Interviewer: What chemical problem does this site pose?

Designer: The target, a GyrI-like domain-containing protein from Paenibacillus, mixes aromatic side chains with charged ones. A binder has to cover the greasy rings without burying a charge that lacks a partner. No binder here has been made or tested; all structures and binding effects are predictions.

Interviewer: The target sequence is: MMTRQEEGFHLECKVLECGERKLIGIEIVCPFQEMETEIPKAWLAMKNRIRELNGLVNDGILYGMYPQESDNPDPGQCYYYICAEVHAEQPVPEGMVRIDIPPQKYVSCVYRGPIKQFYTAYAKVNAFIASEGYVHNRKAYVLELKGPRTNVLDKETQENELELRIPIE

The starting minibinder, of 79 residues, is: MDLREALRELRRFVKENKEELLKNFGFPLYHFYASARYHVAAAEAIGDKELEKEALDFVKEIEKDIEEYLKKLREKKKQ

Taking that as the current lead, in which direction do the binder substitutions Y33M and R37Q push binding?

Designer: Downward, in the prediction. In the lead, Y33 rests against target F32, and R37 forms a salt bridge with target E36, both on one target helix. The variant gives up a ring and a charge together and has no reliable pose, so I can't say which matters.

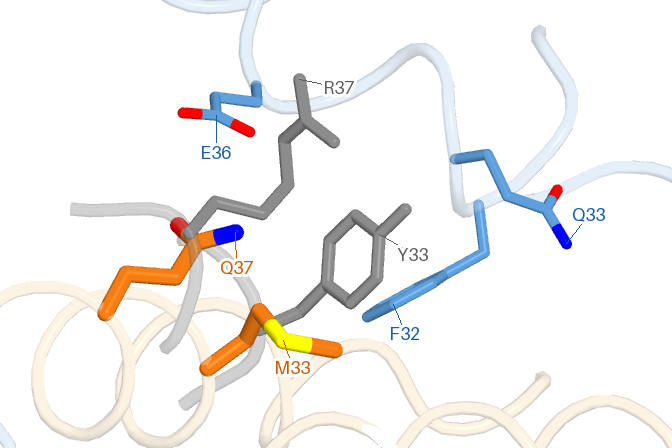
Y33M and R37Q near target F32, Q33 and E36, with old side chains gray, new ones orange and target residues blue. Dashes in these pictures mark polar contacts in a single prediction; only those that persist from model to model count as bonds in the text.

Interviewer: Do F13Y and Y30F raise, lower or preserve binding?

Designer: They raise predicted binding, and this becomes the current lead. Position 13 still meets target A123. F30 keeps target F32, M35 and E36 but leaves I39. Shedding a hydroxyl may suit those mostly greasy neighbours, though the contacts don't explain the gain: hydrogen bonds to target K116 and E156 disappear elsewhere.

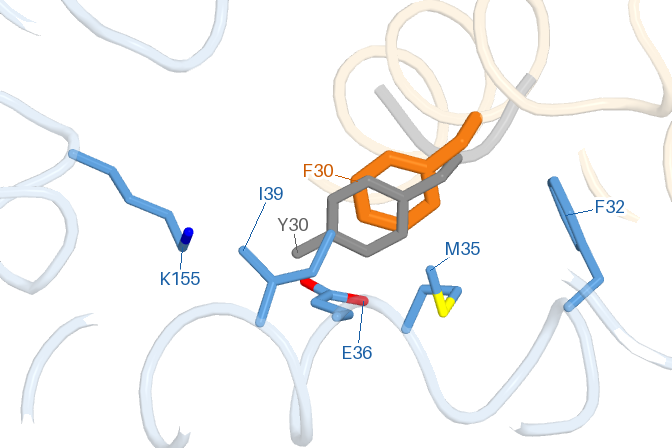
Y30F beside target F32, M35, E36 and I39.

Interviewer: Would G26D with R37T disrupt binding?

Designer: Yes, binding is predicted to suffer, and no dependable pose emerges. G26 is a loop residue that only grazes target F32. Aspartate might restrict the loop or put charge beside that ring, while threonine cannot reproduce R37's salt bridge to target E36.

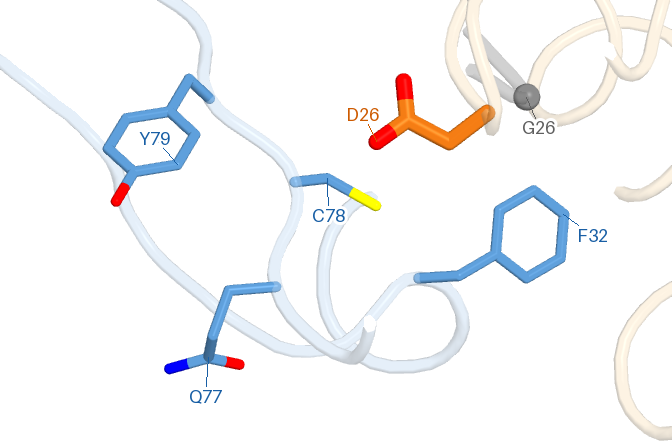
G26D near target F32, Q77, C78 and Y79.

Interviewer: Rank N24V, F25W and I66Y against the current lead. Which binds more strongly?

Designer: Neither; they look equivalent in the model, so the lead stays. V24 trades a hydrogen bond to target R138 for contact with target Y66. The larger ring at 25 moves from target Q77 and C78 to S70, N72 and Y79. Binder position 66 still touches target F32. The loop seems able to rearrange without net benefit.

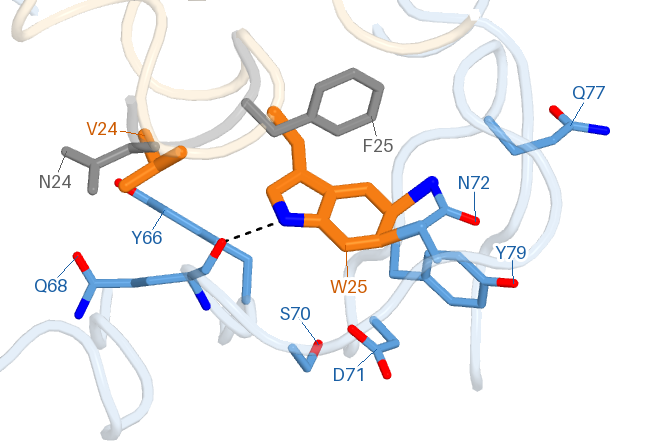
F25W and N24V among target Y66, Q68, S70, N72 and Y79.

Interviewer: Is the variant with E20M and F32M worth pursuing for binding?

Designer: No, it is predicted to bind worse. E20, on the first helix, forms a salt bridge with target R138, whereas methionine only brushes N126 and R138. Binder position 32 still meets target Y119, but with a flexible chain in place of a flat ring. Either loss could be responsible.

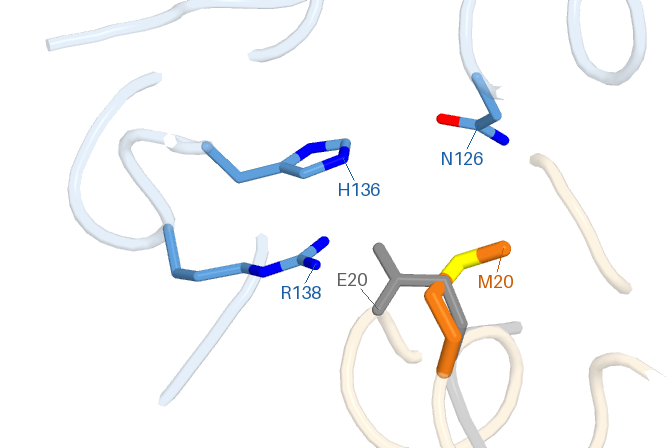
E20M near target N126, H136 and R138.

Interviewer: Do Y38T and L70N favour or disfavour binding?

Designer: They are expected to do neither, and aren't kept. T38 stays against target K116 but loses tyrosine's hydrogen bond to it. N70, on the third helix, adds one to the backbone of target G76. The changes may offset each other, or both may matter little.

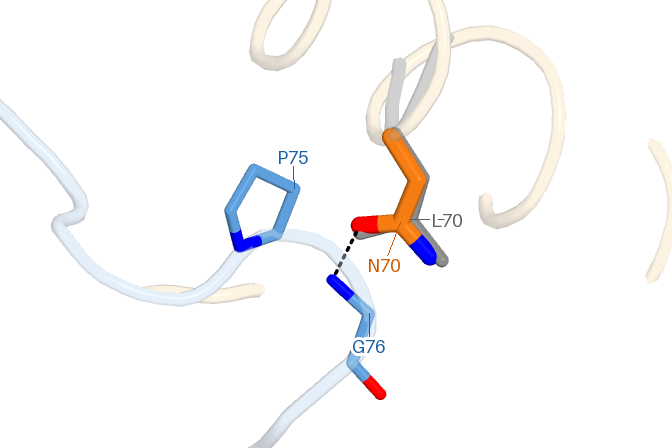
L70N beside target P75 and G76.

Interviewer: Which way do E20L, H31N and Y33L move binding?

Designer: Steeply downward, by prediction, with no trustworthy pose. In the lead, H31 sits among target F118, Y119 and Y122 and hydrogen-bonds to E144. Asparagine is polar but shorter and has no ring, so it may be unable to do both jobs. However, the salt bridge to target R138 and Y33's ring against target F32 are removed too.

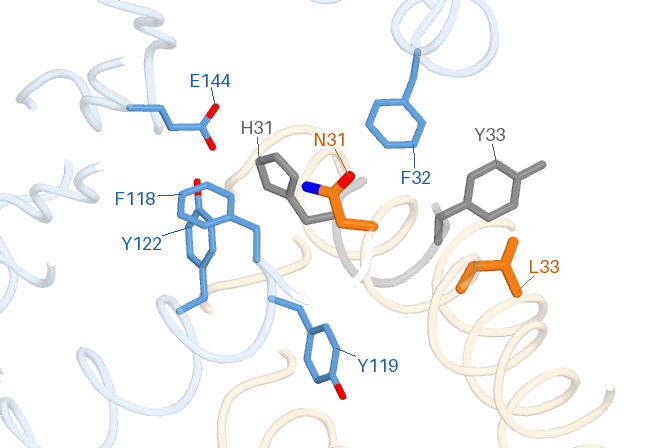
H31N and Y33L with target F32, F118, Y119, Y122 and E144.

Interviewer: Is binding raised, lowered or preserved by N24V, F32Y and Y33R?

Designer: The model has it sharply lowered, again without a convincing pose. N24V was tolerated in an earlier combination, so I suspect the others. F32Y adds a hydroxyl where the binder meets target Y119, and Y33R replaces the ring against target F32 with a charged chain.

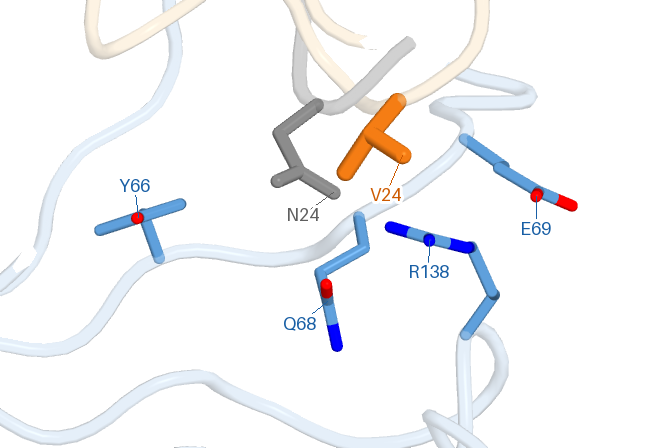
N24V near target Y66, Q68, E69 and R138, with the variant laid onto the earlier design's pose.

Interviewer: Would M1K disturb binding?

Designer: No, it enhances predicted binding and is carried forward. Neither residue holds a lasting contact with the target. Elsewhere, binder S35 regains a hydrogen bond to the backbone of target K116, L73 meets target P75, and N24 loses its bond to target R138. These shifts offer no clear explanation.

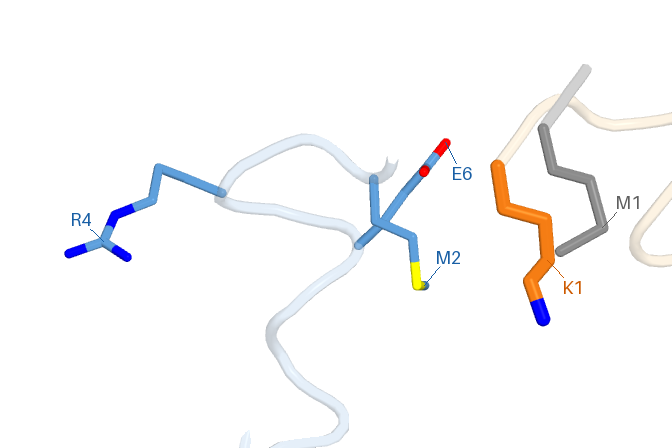
M1K with target M2, R4 and E6.

Interviewer: How does a variant with K1R, L10I and F27L rank against the current lead?

Designer: The lead is predicted to bind more strongly. Position 1 remains free of steady contacts, and I10 meets target Y119 as leucine does. The clearest change is at the start of the second helix: F27 touches target M35, I39, Y66 and Y80, while L27 touches Y66 and C78. Binder S35 also loses its bond to target K116. Leucine may fit poorly, but it isn't examined alone.

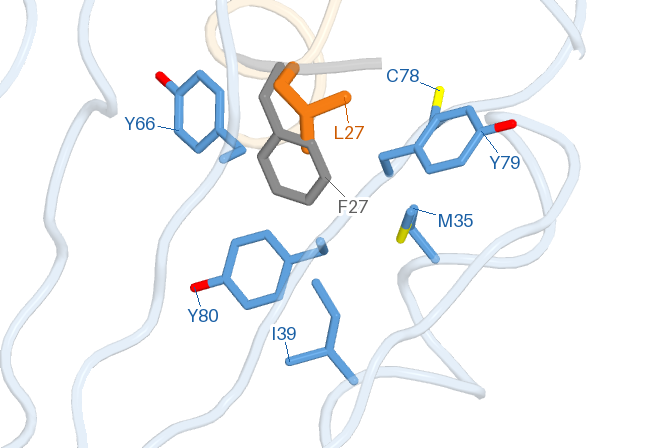
F27L among target M35, I39, Y66, C78 and Y80.

Interviewer: Are E63L and L70F worth pursuing?

Designer: Yes, the variant is predicted to bind better and takes over as lead. Both positions are on the third helix. E63 has no steady partner, whereas leucine packs against target F32. L70 skims target P75 and G76, while phenylalanine settles on both and reaches C78. The gain plausibly comes from covering more surface with nonpolar side chains. Binder K1 also pairs with target E7.

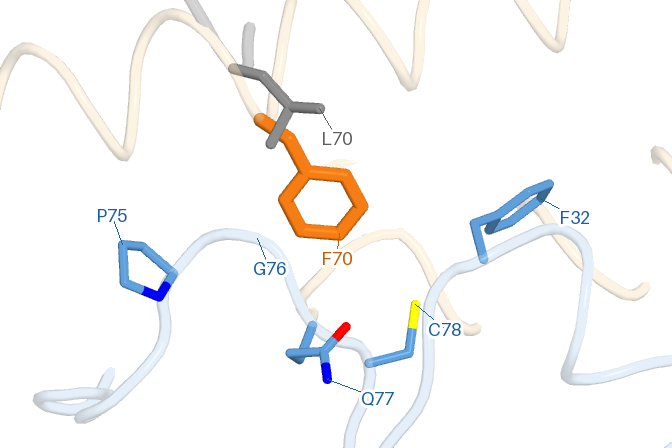
L70F beside target P75, G76, Q77 and C78.

Interviewer: Do N24G, F25S and A34I work for binding or against it?

Designer: They favour it in the prediction, giving a new lead. G24 largely gives up asparagine's contacts with target Y66 and Q68. S25 hydrogen-bonds to target N72, where phenylalanine only packed. On the second helix, I34 reaches target E36, which alanine did not. A slimmer loop may seat more easily, or the added bulk at 34 may be what helps.

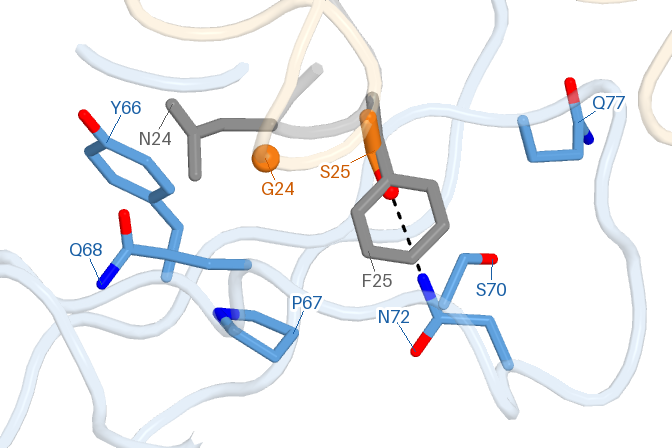
F25S and N24G near target Y66, P67, Q68 and N72.

Interviewer: Where does G24L push binding?

Designer: Nowhere; predicted binding stays put, and glycine remains. Leucine reaches target Y122 and I166, but binder S25 loses its hydrogen bond to target N72 and R74 leaves target G76. Extra nonpolar contact at 24 apparently brings no net benefit.

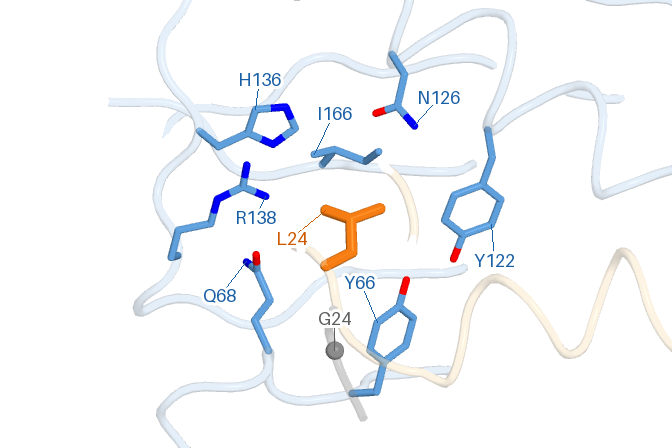
G24L with target Y66, Q68, Y122 and I166.

Interviewer: Would R37V, L63I and L73M raise, lower or preserve binding?

Designer: They preserve it, as modelled, and the lead is unchanged. V37 loses the salt bridge to target E36, I63 keeps target Q33 but leaves target F32, and M73 stays on target P75. So that salt bridge looks dispensable in this design, which cautions against blaming position 37 alone for the earlier declines.

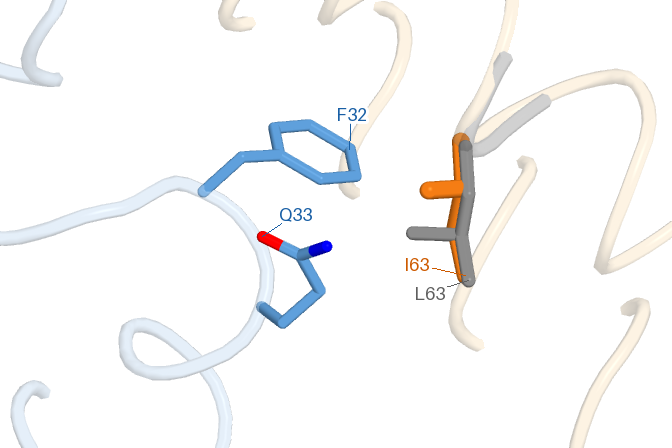
L63I beside target F32 and Q33.

Interviewer: Would F27V with L29I disrupt binding?

Designer: No, predicted binding improves, and both are carried forward. V27 leaves target M35 and I39 but holds Y66 and Y80, the latter of which leucine lost. I29 packs against target F32, which L29 only grazed. Binder S25 exchanges target N72 for a backbone hydrogen bond to Y79, and H31 packs against target E144. Compact, branched side chains may let this stretch seat better; size alone doesn't account for the results at 27.

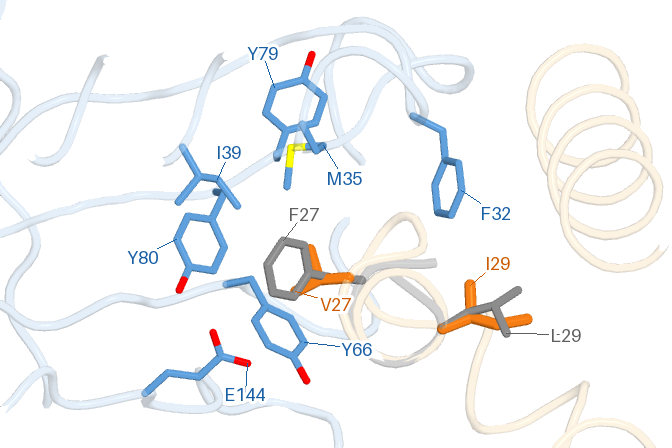
F27V and L29I among target F32, M35, I39, Y66 and Y80.

Interviewer: Which binds more strongly, the current lead or a variant with K23R and H31W?

Designer: Neither, by prediction, so the lead stands. W31 keeps histidine's aromatic neighbours and its hydrogen bond to target E144, and extends to target I39 and I115. In the loop, R23 loses lysine's salt bridge to target E69 and remains near the like-charged target R138. That could be masking a gain from tryptophan.

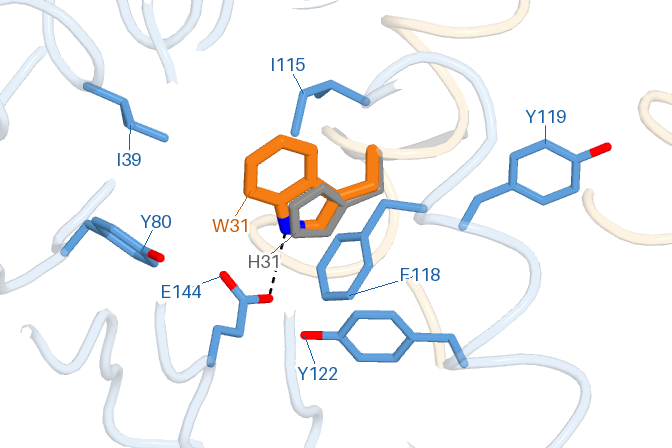
H31W among target I39, I115, F118, Y119, Y122 and E144.

Interviewer: Is H31W worth pursuing when paired with K18R?

Designer: Not for binding, which is predicted to be unchanged; neither is kept. Position 18 has no stable target contact with either residue, and W31 makes the same contacts as before. A masked gain now seems less likely. Histidine and tryptophan both offer a ring with a hydrogen-bond donor, which may be all this position needs.

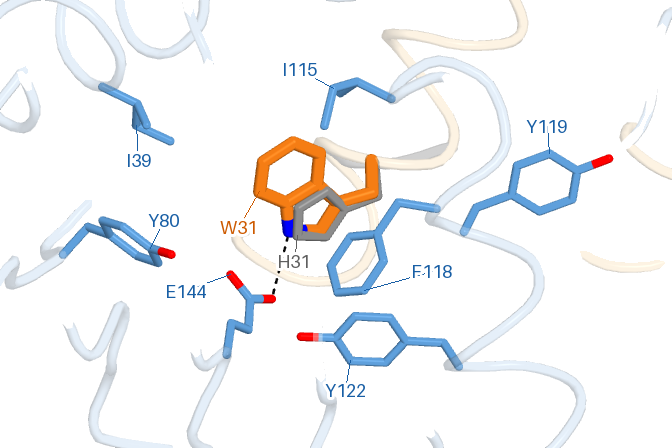
H31W with target I39, Y80, I115, F118, Y119, Y122 and E144.

Interviewer: Which design comes out best overall?

Designer: The lead reached with F27V and L29I, which also carries M1K, F13Y, N24G, F25S, Y30F, A34I, E63L and L70F. It is predicted to bind far better than the start, with a confidently modelled interface.

Its sequence is: KDLREALRELRRYVKENKEELLKGSGVPIFHFYISARYHVAAAEAIGDKELEKEALDFVKEILKDIEEYFKKLREKKKQ

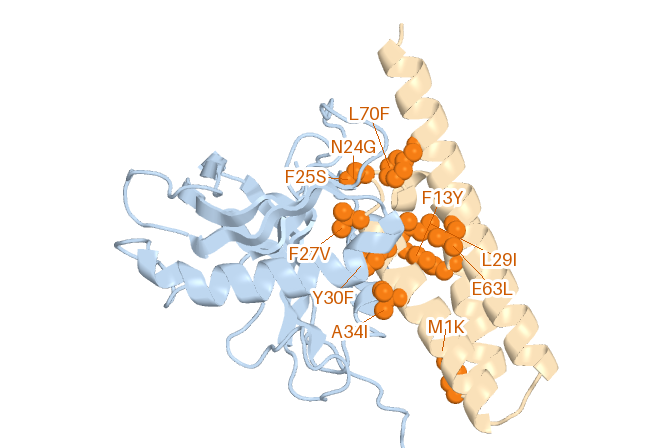
The final complex, with the target pale blue, the binder pale orange and side chains that differ from the start as orange spheres.

Interviewer: What does this target want from a binder?

Designer: The predictions favour an interface carried by the second helix. Binder position 31 suits a ring that can sit among target F118, Y119 and Y122 while hydrogen-bonding to E144, with binder F32 alongside. Target F32 is best surrounded by hydrophobic side chains, here binder I29, F30, Y33, I62, L63 and I66. Valine at 27 serves against target Y66 and Y80.

Around that core, the favoured designs have small loop residues at 24 and 25, isoleucine at 34, phenylalanine at 70 against target G76 to C78, and glutamate at 20 paired with target R138.

The predictions argue against replacing E20 or Y33, removing the ring at 31, altering binder F32, or putting aspartate at 26, though each warning rests on combined substitutions. Extra bulk at 24 or 31 adds contacts without improving predicted binding.